Interviewer: The target is an HD domain-containing protein from Candidatus Bathyarchaeota.

Target sequence: MKEVRGRILAYAREMLKGEGVTGLDHALRVWRWCEFLGGGEGVDMEVLWAAALLHDISIPGSGRQEHHEESARMAEAFLREAGYPGEKVAAVAHAIGSHSRFGGPDPETREAEVLYDADVLDFIGAIGLVRGVARGLQGGGYTGDVARAPELFEEMKATAGVRLHTEKAREIAEDRIRVVEEFIARLKDELEFKC

Starting nanobody, numbered sequentially along the chain: EVQLQASGGGLVQAGGSLRLSCAASGSDVFFPITAWYRQSPGKERELVAKSYLEIPSYADSVKGRFTISNDAAKNTVDLQMNSLKPEDTAVYYCNALLLDFGDKGVRTVDVWGQGTQVTVSS

Designer: All structures and outcomes here are computed predictions, with no measurement behind them.

Interviewer: What happens with the nanobody changes D28E, I33T and V106I?

Designer: They come out ahead in the prediction and become the running best. In CDR3, I106 rests against the target's R5, W31 and W49, as valine did, and its extra carbon may fill that space better. Neither E28 nor T33, in CDR1, makes a lasting contact, and the binder's Y52 loses a hydrogen bond to target R29. No single change can take the credit.

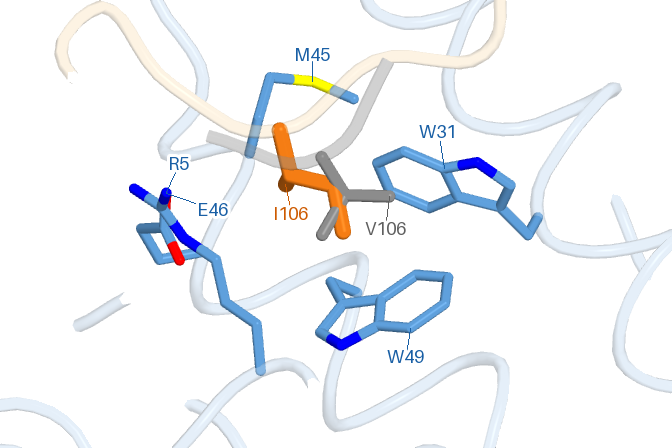
V106I beside target R5, W31, M45, E46 and W49, with the old side chain gray, the new one orange and target residues blue. In every panel, a dashed line is a polar contact in that particular model; a bond that most other predictions lack is treated as absent in the text.

Interviewer: On that design, how about S27D, F101Y and G105E?

Designer: This variant falls far behind, with no reliable placement on the target. In the running best, S27 touches target K2, G105 grazes R5 and E46, and F101 lies against R5, G6 and W49. Tyrosine's hydroxyl might fit poorly there, or the new glutamate might repel E46.

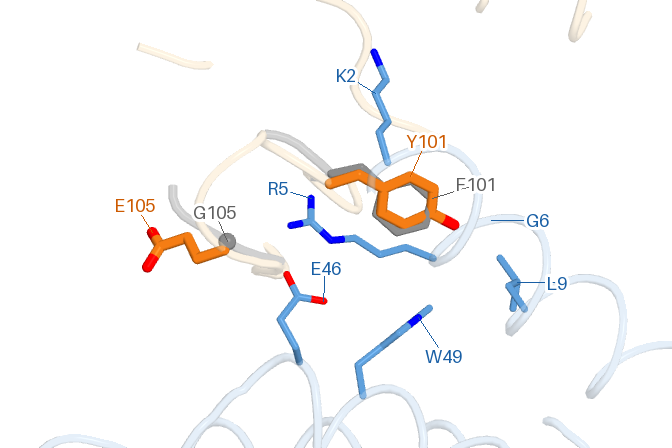
F101Y and G105E with target K2, R5, G6, L9, E46 and W49.

Interviewer: And E54D, K104T and I106V?

Designer: The prediction puts them behind. Shortening E54 in CDR2 costs its salt bridge to target R13. V106 keeps isoleucine's partners with less bulk, while T104 just brushes R5 and E46, where lysine had no stable contact. The lost bridge and smaller side chain may outweigh new packing by the binder's L53 and L99.

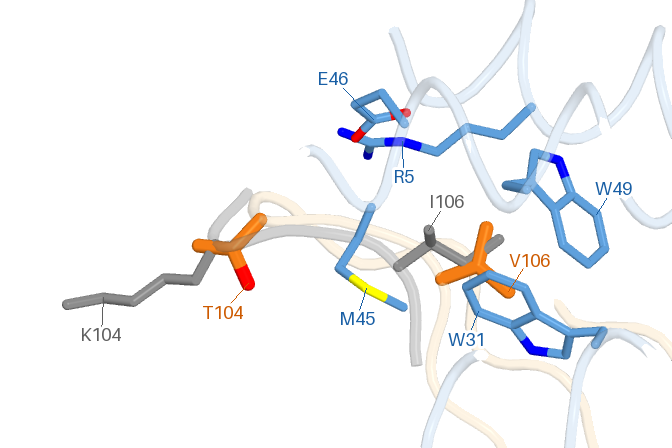
I106V and K104T near target R5, W31, M45, E46 and W49.

Interviewer: What does F101Y do alongside D103Q?

Designer: It lands far behind, again without a dependable pose. D103 made only glancing contact with target K2, whereas F101 is well seated on the target. Both variants carrying F101Y lose their placement, which casts suspicion on the hydroxyl without isolating it.

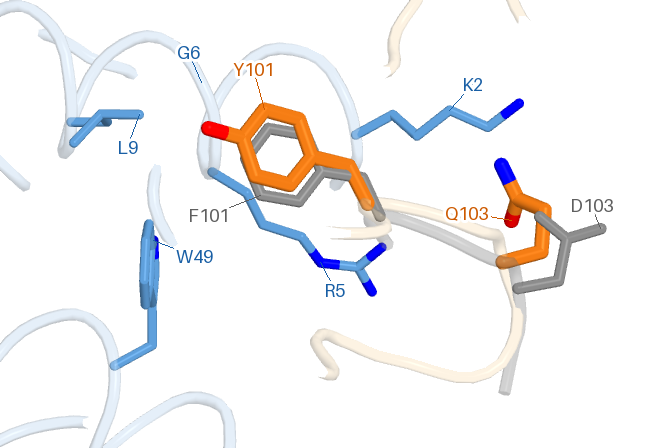
F101Y and D103Q with target K2, R5, G6, L9 and W49.

Interviewer: How do S27W, E54D and L97E fare?

Designer: They come out far behind, and the binder shifts. W27 lies against target E3, where serine touched K2, and D54 keeps the salt bridge to R13. In CDR3, L97 leaned on R32, but glutamate finds no lasting partner. L99 leaves W49, and T108 loses its hydrogen bond to W31 and its packing on R32. New CDR1 contacts with L9 and R13 apparently cannot compensate.

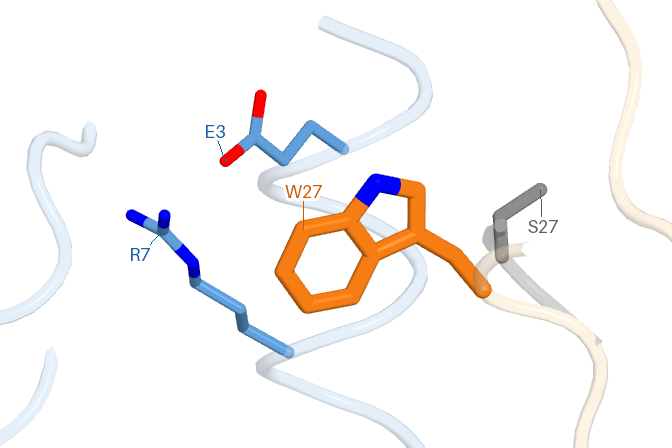
S27W near target E3 and R7, with the old binder laid onto the new pose.

Interviewer: What about Y52R with G102Y?

Designer: That pair ends up far behind, with no trustworthy pose. Y52 in CDR2 rested on target D25, and the backbone of G102 hydrogen-bonded to R5. Arginine could in principle pair with D25, but target R29 is also near. Tyrosine, meanwhile, may restrict a loop that benefits from glycine's flexibility.

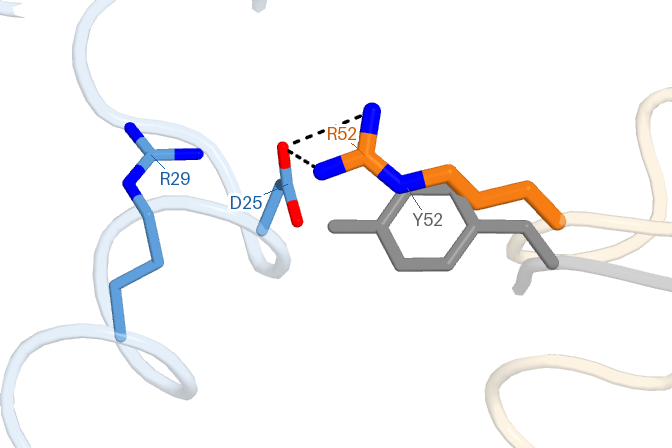
Y52R beside target D25 and R29.

Interviewer: Where do P32I and G105N leave the design?

Designer: Ahead in the prediction, so both join the running best. The new side chains do little directly: I32 in CDR1 skims target L28 as proline did, and N105 skims R5. Nearby, the backbone of G102 switches its hydrogen bond from R5 to K2, the backbone of D103 bonds to R5, and L99 gains contact with W31. I infer that CDR3 settles into a better fit.

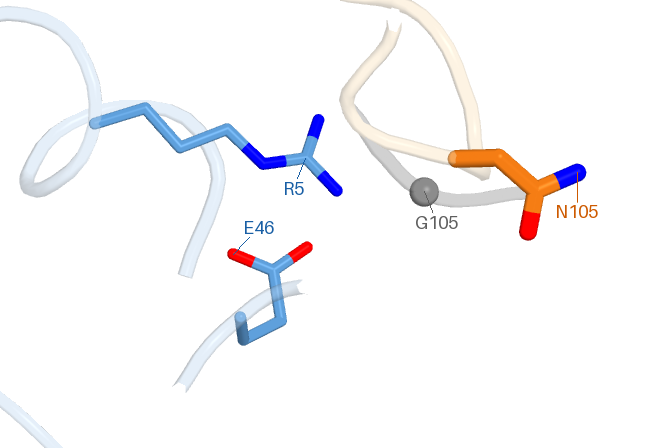
G105N next to target R5 and E46.

Interviewer: Building on that, what do F30M, L53W and L97I give?

Designer: A design that is far behind and cannot be placed with any certainty. F30 in CDR1 covered target L9, L53 in CDR2 lay on D25 and L28, and L97 on R32. All three stay hydrophobic, so shape is the likelier problem, perhaps tryptophan's bulk, though the changes cannot be separated.

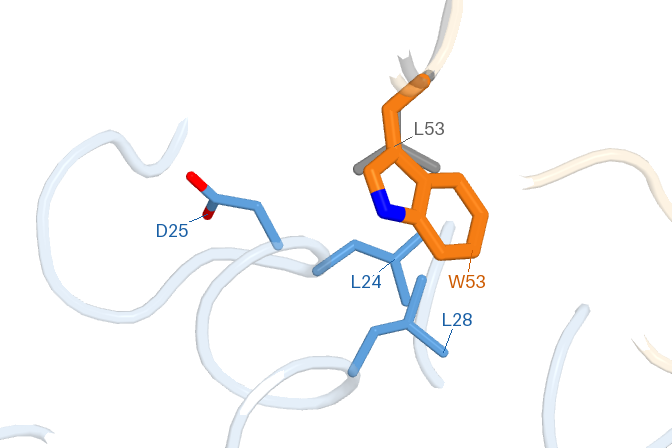
L53W by target L24, D25 and L28, with the variant laid onto the earlier design's pose.

Interviewer: What is the prediction for L99T, K104E and T108H?

Designer: Far behind, with no convincing pose. L99 sat against target W31 and W49, and K104 bonded to R5 through its backbone. T108 hydrogen-bonded to W31 and E35 while touching R32. Threonine at 99 offers the tryptophans less nonpolar surface, and histidine at 108 may be unable to copy the small hydroxyl's geometry.

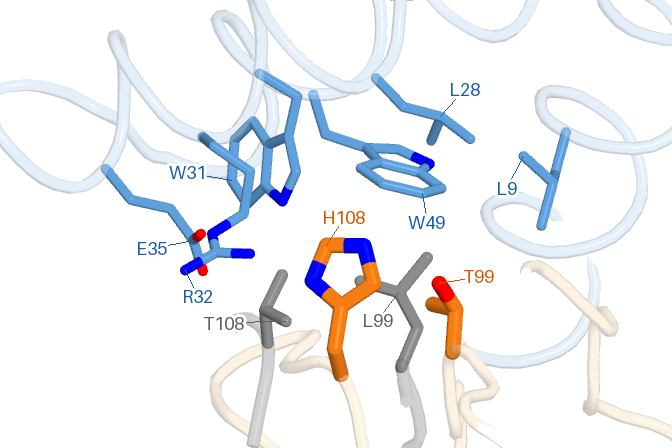
T108H and L99T among target L9, L28, W31, R32, E35 and W49.

Interviewer: Suppose the changes are F30W and F101N.

Designer: They come out about level, and the running best stays. N101 gives up phenylalanine's packing on target R5, G6, L9 and W49, but hydrogen-bonds to R5 and the backbone of K2. W30 keeps L9 and extends to G6, and D103 forms a salt bridge with K2. Polar bonds and the larger ring at 30 may together offset the lost packing.

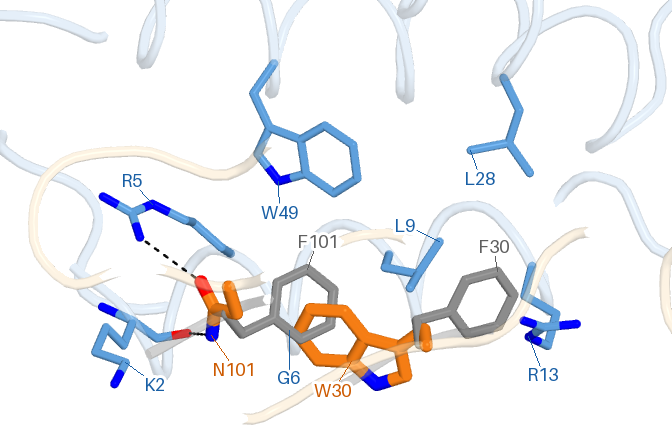
F101N and F30W with target K2, R5, G6, L9, R13, L28 and W49.

Interviewer: How does G102R with T108A compare?

Designer: It comes out behind. R102 rests against target K2, putting like charges close together, and loses glycine's backbone bond to it. A108 still touches R32, but the hydrogen bonds to W31 and E35 are gone. I106 gains a backbone bond to W31 while leaving M45 and E46. Either change could account for the drop.

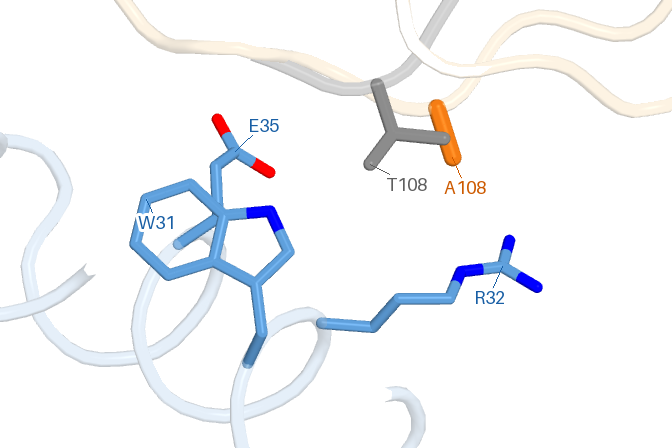
T108A beside target W31, R32 and E35.

Interviewer: And L97D together with K104E?

Designer: The prediction is roughly unchanged, so neither is kept. D97 replaces leucine's packing on target R32 with a salt bridge, apparently an even trade. The longer glutamate made no such bridge earlier, though that pose had shifted. E104 retains the backbone bond to R5, which may explain why reversing its charge is tolerated.

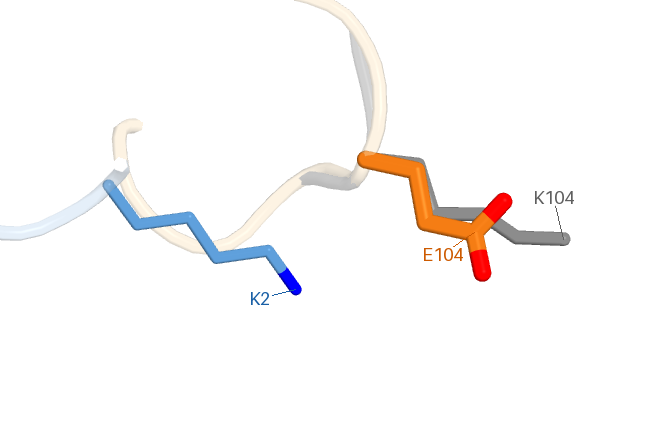
K104E near target K2.

Interviewer: What comes of F101W and R107H?

Designer: They fall behind. W101 keeps target G6 and L9 but loses W49 and both its packing and backbone bond with R5. The G102 bond to K2 also goes. H107 only grazes W31 and E35, as arginine did, so the contacts point more toward an ill-fitting ring at 101.

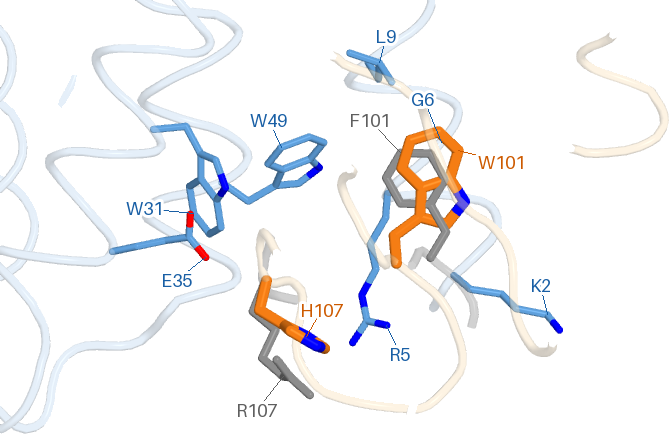
F101W and R107H with target K2, R5, G6, L9, W31, E35 and W49.

Interviewer: How about F101L and T108Y?

Designer: This pair also comes out behind. L101 holds on to target W49 and the backbone bond to R5, but no longer covers R5, G6 or L9. Y108 lies against W31 and R32 and bonds to the backbone of L28, giving up threonine's bonds to W31 and E35. The binder's L97 also leaves R32. The new contacts seem not to repay these losses.

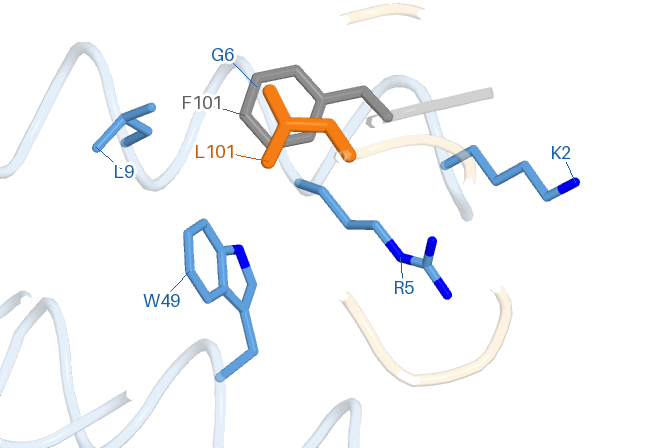
F101L with target K2, R5, G6, L9 and W49.

Interviewer: What happens with I106E and T108M?

Designer: The design drops far behind and has no reliable pose. I106 was nestled among target R5, W31, M45, E46 and W49. Glutamate would bring a charge against the tryptophans and close to acidic E46, while methionine lacks the hydroxyl of T108. Both are plausible causes.

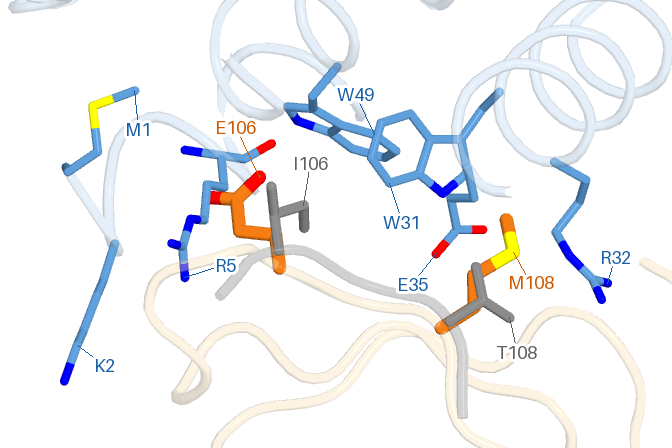
I106E and T108M near target R5, W31, R32, E35 and W49, with the variant laid onto the earlier design's pose.

Interviewer: And V29I with K104T?

Designer: These come out ahead and enter the running best. I29 in CDR1, like valine, has no lasting target contact, and T104 keeps the backbone bond to R5. Neighboring F30 now reaches target L28, but the direct contacts do not explain the gain. K104T appeared earlier in a variant that fell behind, so its effect may depend on the accompanying changes.

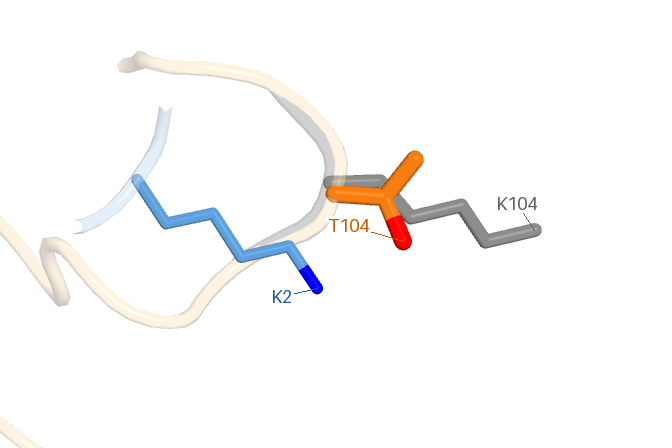
K104T near target K2.

Interviewer: Which design is best overall?

Designer: That one, which is far ahead of the start and has a confidently predicted interface. It carries D28E, V29I, P32I, I33T, K104T, G105N and V106I.

Final sequence: EVQLQASGGGLVQAGGSLRLSCAASGSEIFFITTAWYRQSPGKERELVAKSYLEIPSYADSVKGRFTISNDAAKNTVDLQMNSLKPEDTAVYYCNALLLDFGDTNIRTVDVWGQGTQVTVSS

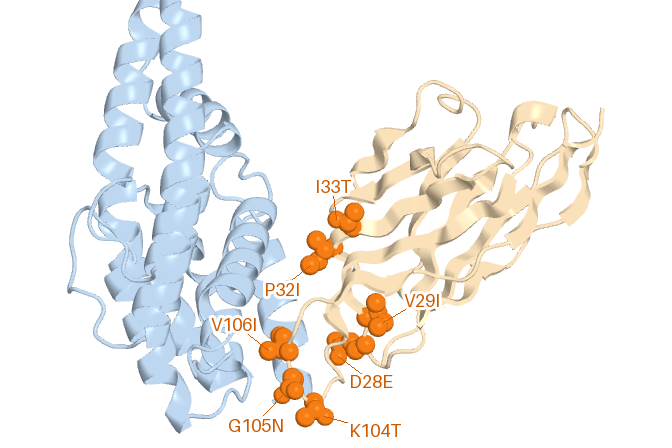
The final complex, with the target pale blue, the binder pale orange and side chains that differ from the start as orange spheres.

Interviewer: What does this target want from a binder?

Designer: The predictions favor a CDR3 fitted closely to its helices. Nonpolar L99 and I106 cover target W49, with I106 also reaching R5, W31, M45 and E46. Phenylalanine at 101 spans R5, G6, L9 and W49, and of its replacements only asparagine, paired with W30, holds level. Backbone bonds from binder positions 101 to 104 engage target K2 and R5, and threonine at 108 supplies a small hydroxyl for W31 and E35.

Around that core, leucine or aspartate at 97 suits target R32. An aromatic at binder position 30 covers L9, while Y52 and L53 rest on D25.

The predictions argue against tyrosine at 101, large side chains at 102, a charge at 106 and replacing T108, although each was tried only alongside other changes. The designs that come out ahead keep the core chemistry and adjust the loops around it.